# Minibinder design against a Fibrobacter DUF551 protein

The target, a DUF551 domain-containing protein from an unclassified Fibrobacter, or possibly one domain of it: MAIELHHLHPSHDDELTRLKSRIAELERMDTEHTLQIAKMNGYIHHLEEERRWRKCCEGLPSKGQRVLFLAKYKTDKVREWIGDFRHIDGMEIGFAVFYASTPGWGCEFLIDEVIGWMPLPSAPKED

The starting design, a 65-residue minibinder: MTAAERLRREMRQLQRLMRRHQRRGQRALEAGDAQGTFDNAQRFDLFERAYNIARKKLEAVLANQ

The predicted pose of the binder on its target:
């Protein structure tokens, strides 16, 4: 171990100043990363909210909106269905249904039969 | 209009729609129109389910009088 007078005085103060500056820089970086994580968490929450089941009493889809919905067809168990929300024309009072797009067969569900629904991304053209 | 009066009007409209689709379905069957037969049967079933829901609601309304 070598003893140097310069190392115990001016060089020690200079090193402390550099360390303080480095700590401040790391704190700024940590703050910036914390803000980035908060933004990412907000975006994840937004995506999760878009995938939430909605009750019909809270609101109905727009006419023609593509939806995923939960309903029981007659005596079957509750299932997830893919389709759209439609209005039936010619009714004295407005009559609207959830339509399930199934190969070869389509099913219409009354609003009262739907447990929950959520929006879908753009539908394929060949539904 | 009372809740009961609304439900009775709805039930009458649904009965008319059920009769309409039964007749259209029968004609489609007689004409050999398989798609028309199926479509009218589905519509009949939809309105029958709506009728039964409305009837149950009416029964509940009347039970509370």
């Amino acid at each position: 171990m070598a003893i140097e007078l310069h190392h115990l005085h001016p060089s020690h103060d200079d090193e402390l100043t550099r360390l303080k500056s480095r700590i401040a820089e790391l704190e700024r970086m940590d703050t910036e990363h914390t803000l980035q994580i908060a933004k990412m968490n907000g975006y994840i929450h937004h995506l999760e909210e878009e995938r939430r089941w909605r009750k019909c009493c809270e609101g109905l889809p727009s006419k023609g909106q593509r939806v995923l919905f939960l309903a029981k067809y007659k005596t079957d168990k509750v299932r997830e269905w893919i389709g759209d929300f439609r209005h039936i024309d010619g009714m004295e009072i407005g009559f609207a249904v959830f339509y399930a797009s199934t190969p070869g067969w389509g099913c219409e569900f009354l609003i009262d039969e739907v447990i929950g629904w959520m929006p879908l991304p753009s539908a394929p053209k060949e539904d | 209009m009372t809740a009961a009066e609304r439900l009775r009007r709805e039930m009458r409209q649904l009965q008319r729609l059920m009769r309409r689709h039964q007749r259209r379905g029968q004609r489609a069957l007689e004409a050999g129109d398989a798609q028309g037969t199926f479509d009218n049967a589905q519509r009949f079933d939809l309105f029958e389910r709506a009728y039964n829901i409305a009837r149950k609601k009416l029964e509940a309304v009347l039970a509370n009088q």

The site on the target combined hydrophobic side chains (I88, M91, F95, V97, W105 and L110) with acidic ones (E92, E108, D112 and E113). The starting binder met it mainly through helix 2, while helix 1 placed L17 against the target's M91. All structures and binding effects described here were computed, and none was measured in a laboratory.

Each variant was made from the working design, the best one up to that point, and compared with it. Swaps always refer to binder residues.

## The two helices around F95 and L110

L46V/R49A ranked worse than the starting design. Binder L46 had nestled among the target's F95, V97, E108 and L110, while R49 hydrogen-bonded to the backbone of target E108 and formed a salt bridge with E113. The variant could not be placed reliably. Valine has less reach than leucine and alanine can make neither polar interaction, so either swap could have been responsible.

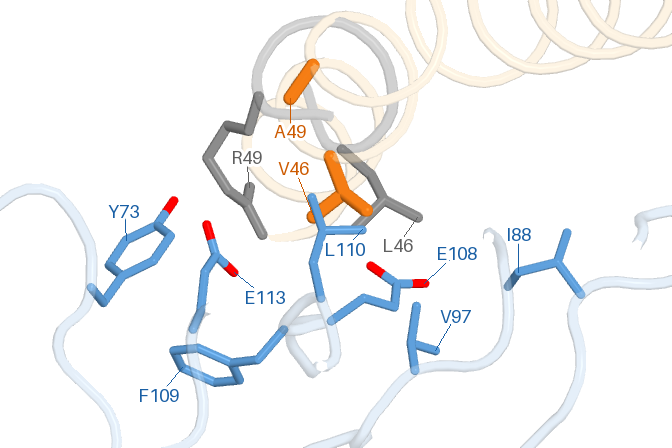
L46V/R49A near target V97, E108, L110 and E113, with old side chains in gray, new ones in orange and target residues in blue. Throughout, dashed lines are the polar contacts of just the one model drawn; the text follows the consensus of the predictions, so the two can differ.

With E10R, predicted affinity increased sharply. The glutamate on helix 1 had made no consistent contact, whereas the arginine lay against target F95, and binder Q13 gained a contact with target I93. Arginine offers a long chain that can rest on an aromatic ring, and its charge probably suited this acidic site better. The variant became the working design.

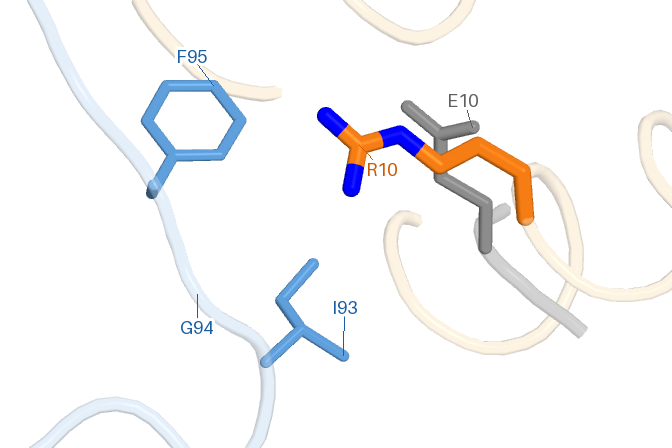
E10R beside target I93, G94 and F95.

R16E/A50L ranked far worse, and its position on the target was uncertain. Binder R16 had formed a salt bridge with target E92, and A50 had sat against F95 and L110. The swaps may have introduced charge repulsion at the first position, crowding at the second, or both.

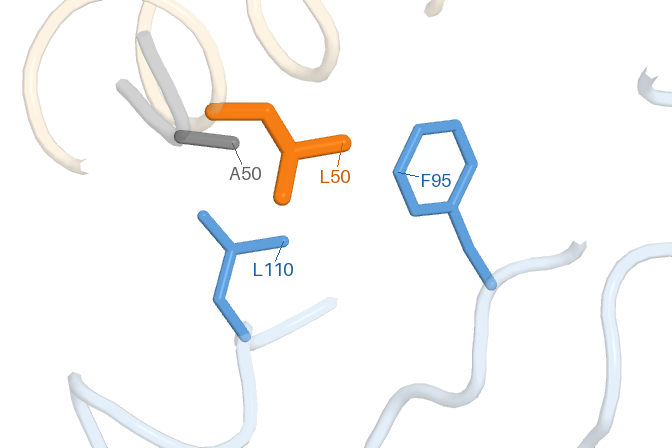
A50L with target F95 and L110.

L46A on its own made the modelled interaction much weaker, and no dependable binding arrangement emerged. Alanine's methyl group presumably could not fill the space that leucine had occupied among the target's F95, V97, E108 and L110.

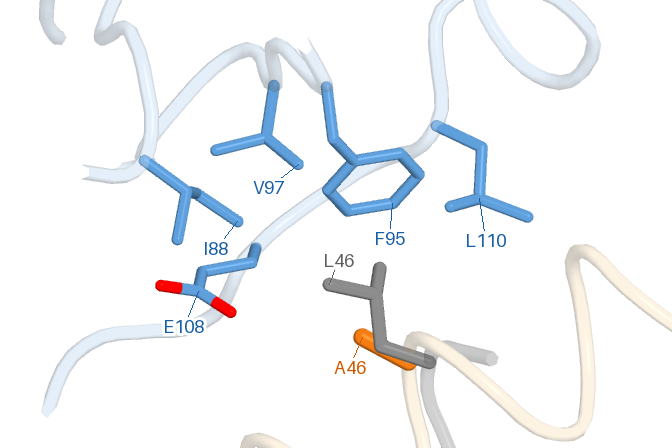
L46A among target F95, V97, E108 and L110.

For R16Y/A50F, predicted affinity fell steeply, again without a reliable placement. Tyrosine could not keep the salt bridge to target E92, and phenylalanine put a ring where a methyl group had met F95 and L110. Both larger residues at binder position 50 had now fared badly, suggesting a tight fit, although each had come with a swap of R16.

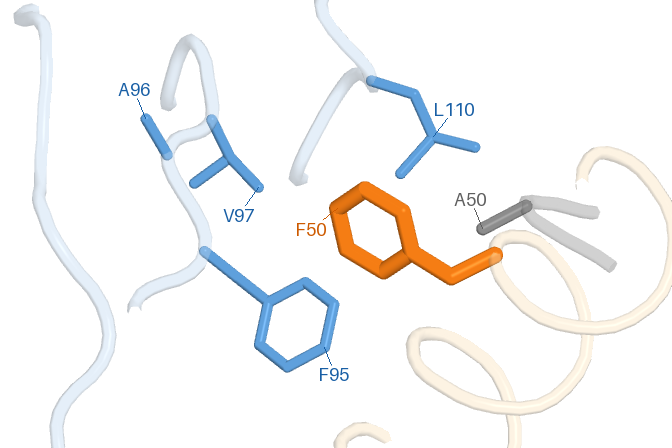
A50F near target F95, V97 and L110.

## Helix 2 along the target's strands and nearby loops

H21L/R43T ranked worse. Binder R43 had rested against target I88 and paired with the carboxylate of E108. Threonine, short and neutral, did neither and only grazed M91, as did the leucine replacing the previously unengaged H21. Binder Q42 also lost its hydrogen bond to the backbone of target G106. Losing the arginine was the likelier cause, though the swaps were not separated.

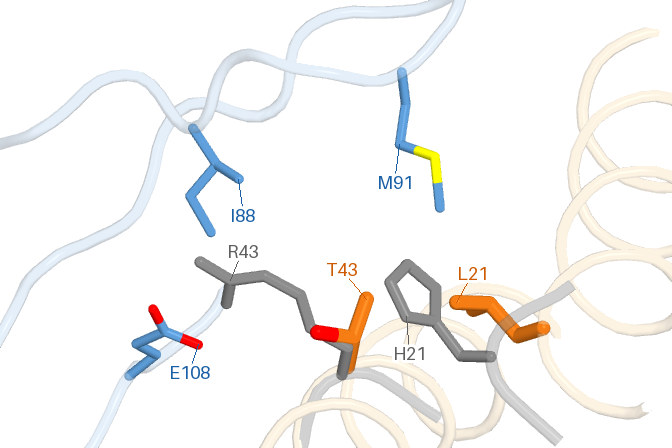
H21L/R43T with target I88, M91 and E108.

L46V alone decreased predicted affinity. The valine still reached target L110 but gave up leucine's contacts with F95, V97 and E108, and a regained salt bridge between binder D45 and target K74 did not make up for that. Hydrophobic character was apparently not enough here without leucine's length.

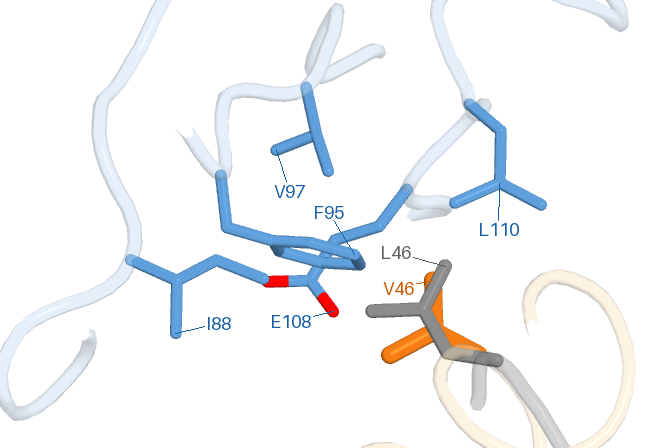
L46V among target F95, V97, E108 and L110.

The modelled interaction also weakened with R43P. Proline made no lasting contact where arginine had engaged target I88 and E108. The result supported a role for that side chain, though proline lacks a backbone NH and may also have disturbed helix 2.

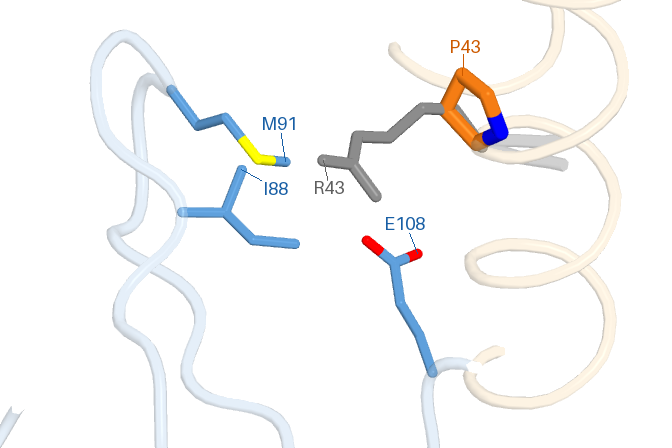
R43P near target I88, M91 and E108.

F38Y/F47Q ranked below the working design. Binder F38 had leaned on target W105, which the tyrosine only brushed. F47 had covered target M91 and F95, and the glutamine kept only F95. A new contact between binder L14 and F95 did not compensate. Both swaps added polarity against hydrophobic side chains, so either could explain the decline.

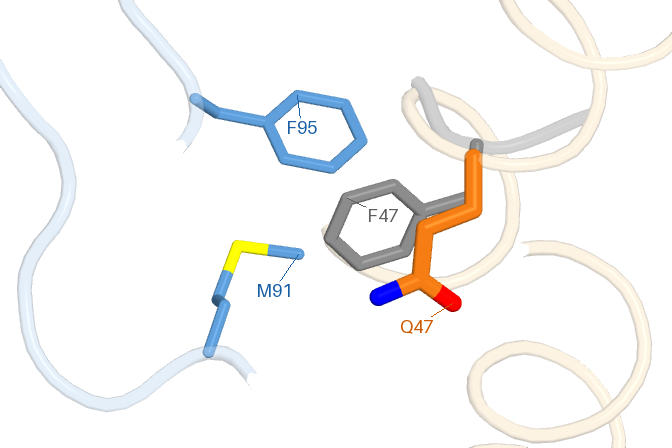
F47Q facing target M91 and F95.

L46A/K57S brought a large decrease in predicted affinity and left the binding position unresolved. Besides removing the central leucine, it replaced the lysine that had formed a salt bridge with target D112. L46A had been very costly alone, so little could be learned about K57S.

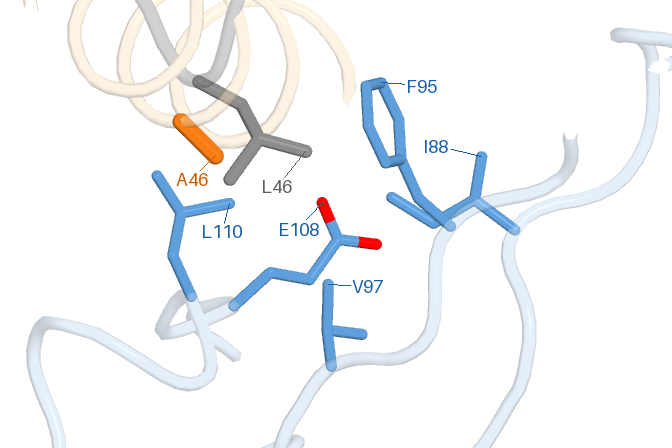
L46A surrounded by target I88, F95, V97, E108 and L110.

F38A/L46Q ranked much worse, with no trustworthy model of the complex. Alanine removed the ring that had met target W105, and glutamine put a polar amide where leucine had lain against F95, V97 and L110. Burying an amide without hydrogen-bond partners is generally costly, but the share of each swap was unknown.

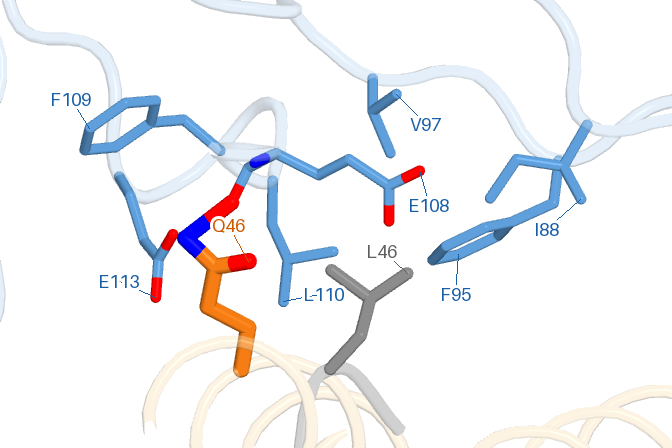
L46Q near target F95, V97, E108 and L110.

With R49Q/K57E, the modelled interaction became far weaker, and the binder had no well-defined placement. R49 had engaged both the backbone of target E108 and the side chain of E113, while K57 had paired with D112. Neutralizing one positive charge and reversing the other probably left helix 2 poorly matched to this acidic stretch.

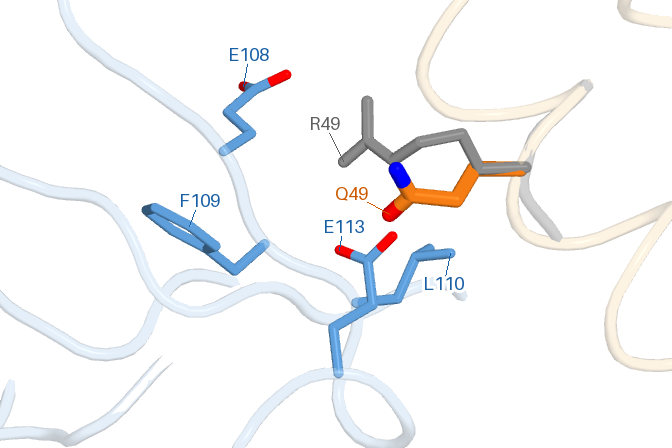
R49Q, laid onto the earlier design's pose, with target E108, L110 and E113.

## The surface around M91

Q13V/L14S increased predicted affinity. Binder Q13 had touched target I93, whereas the valine settled against F95. Position 14 only skimmed F95, as either leucine or serine. Meanwhile binder R16 and R20 lost their salt bridges to target E92, and L46 lost its contact with F95. A compact hydrophobic group against the ring may have outweighed those losses, but neither swap was tested alone. Both were carried into the working design.

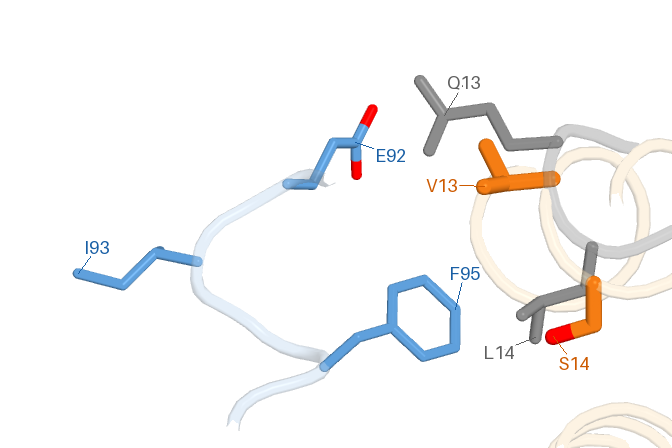
Q13V/L14S beside target E92, I93 and F95.

R9E/L17I ranked worse. Binder R9 had lightly touched target E92, and the glutamate made no regular contact. Isoleucine at position 17 kept leucine's contact with target M91 but not with F95. An added negative charge near E92 was one plausible cause, and the altered shape at position 17 was another.

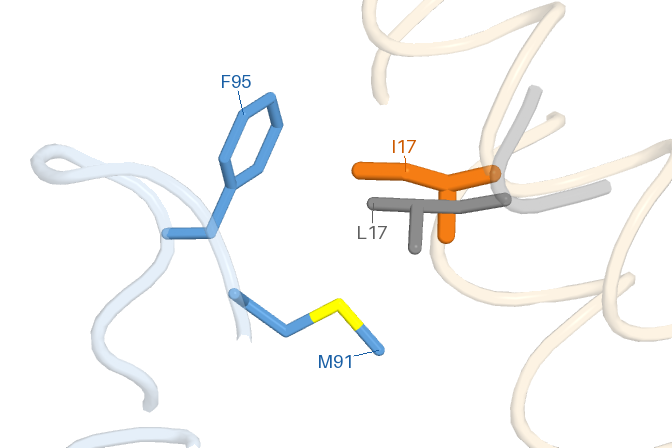
L17I with target M91 and F95.

R16Q/L17E strengthened the modelled interaction. Neither arginine nor glutamine at binder position 16 held a contact in this background. The glutamate at 17 lay against target M91 but lacked leucine's contact with F95, so the contacts at these positions did not explain the gain. This variant took over as the working design.

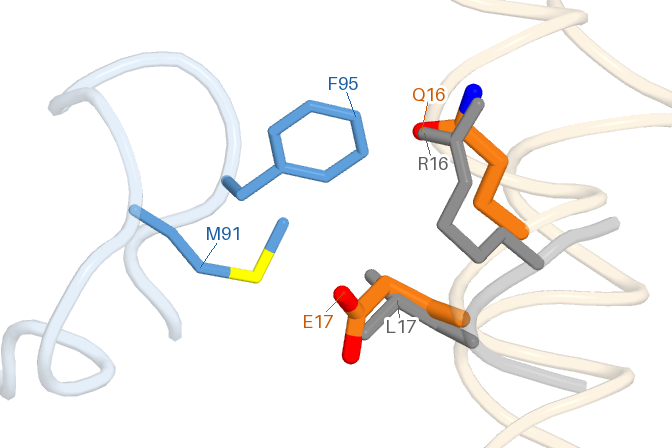
R16Q/L17E near target M91 and F95.

Predicted affinity dropped sharply with R43K/F47Q. Lysine preserved the salt bridge to target E108 but not arginine's contact with I88, and glutamine made only glancing contact with M91 and F95, which phenylalanine had covered. Binder R10 also lost a salt bridge it had by then formed with target D112. Keeping the charge at position 43 was not enough in this pair, probably because both swaps reduced hydrophobic contact.

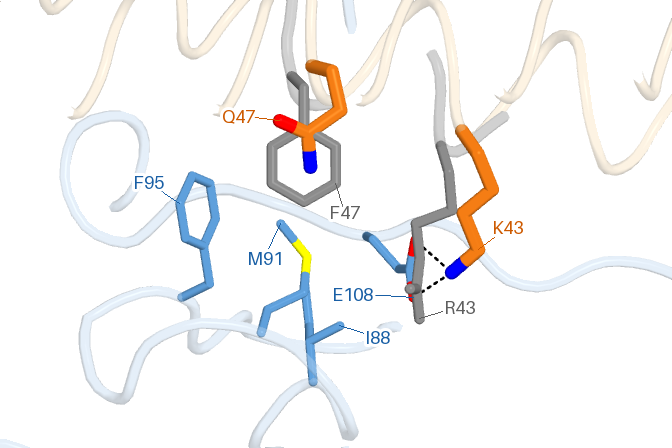
R43K/F47Q with target I88, M91, F95 and E108.

E17L, which restored the starting residue, ranked worse. Leucine and glutamate both lay against target M91, so the contacts offered no explanation. The single swap did show that the predictions preferred glutamate in this background, suggesting that L17E had contributed to the earlier gain.

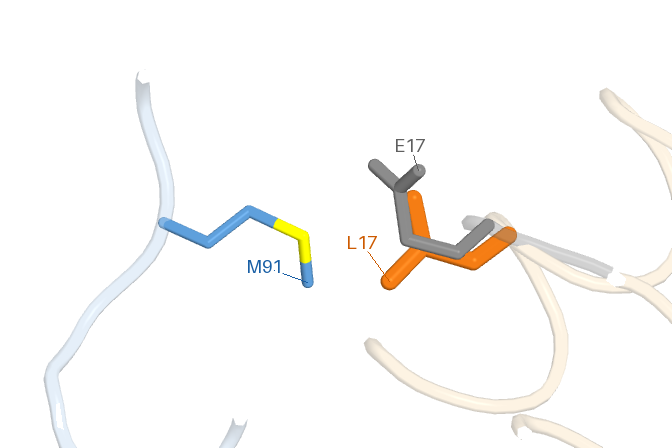
E17L next to target M91.

## The acidic residues and their neighbours

R9K/L46Q made the modelled interaction much weaker and gave no convincing binding arrangement. In the working design, binder R9 formed a salt bridge with target E92, and L46 sat against V97, E108 and L110. Lysine retained the positive charge, so suspicion fell mainly on the polar glutamine, although L46Q was never tried alone.

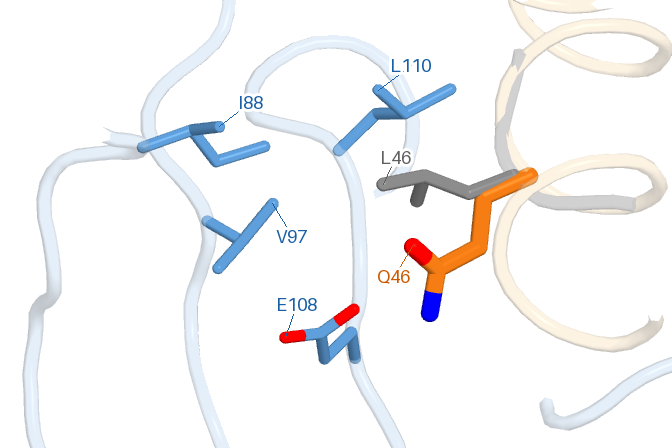
L46Q, laid onto the earlier design's pose, with target I88, V97, E108 and L110.

For R10D/R49K, predicted affinity decreased greatly. Binder R10 had hydrogen-bonded to the backbone of target G94, rested on F95 and paired with D112, and aspartate kept none of this. Lysine at 49 held the salt bridge to target E113 and touched L110, but lost the hydrogen bond to the backbone of E108. The binder shifted, and its R9, V13 and L46 lost contact with target E92, F95 and V97, respectively. Given the earlier effect of E10R, the return of an acid at position 10 was probably a major cause, though R49K may have added to it.

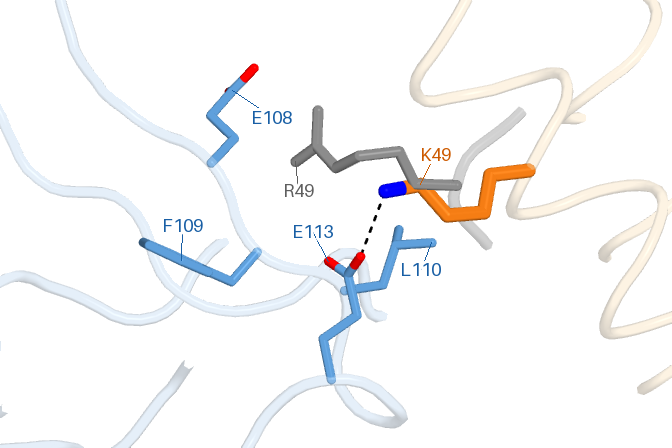
R49K beside target E108, L110 and E113.

## The resulting complex

The best design overall carried E10R/Q13V/L14S/R16Q/L17E, all on helix 1. It ranked far better than the starting design, and its interface was predicted with confidence.

Its sequence: MTAAERLRRRMRVSQQEMRRHQRRGQRALEAGDAQGTFDNAQRFDLFERAYNIARKKLEAVLANQ

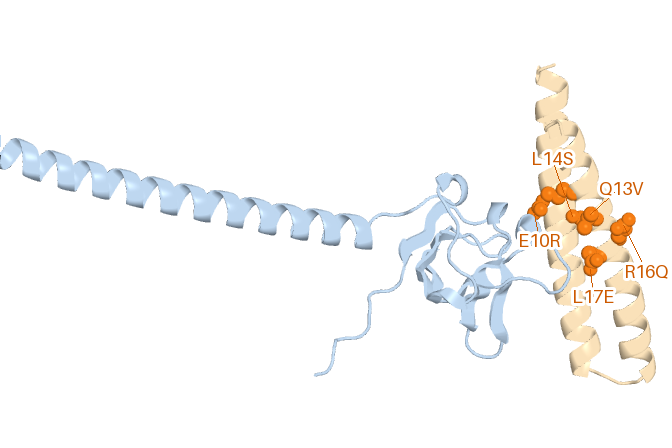
The whole final complex, with the target in pale blue, the binder in pale orange and side chains that differ from the start as orange spheres.

## What this target wants from a binder

The predictions favored a hydrophobic centre bordered by long, positively charged side chains. Leucine at binder position 46, against target V97, E108 and L110, was preferred to both valine and alanine in single swaps. Around it, F47 covered target M91 and F95, F38 met W105, and the small A50 fitted against L110. The evidence for these neighbours was less direct, because they were only changed in pairs of swaps.

Among the charged positions, arginine at 10 had the clearest support, reaching target G94, F95 and D112. The favored design also kept R43 against target I88 and E108, and R49 against E113 and the backbone of E108. In both places lysine preserved the salt bridge but lost another contact. Binder R9 paired with target E92, and K57 with D112, which I53 also touched. On helix 1, the predictions further favored V13 against target F95, introduced together with S14, and glutamate over leucine at 17, for reasons the contacts did not reveal.

The predictions argued most directly against a shorter side chain at binder position 46, an acid at 10 and proline at 43. With less certainty, they also discouraged polar residues at 38, 46 and 47, bulk at 50, and removing or reversing the positive charges at 9, 43, 49 and 57.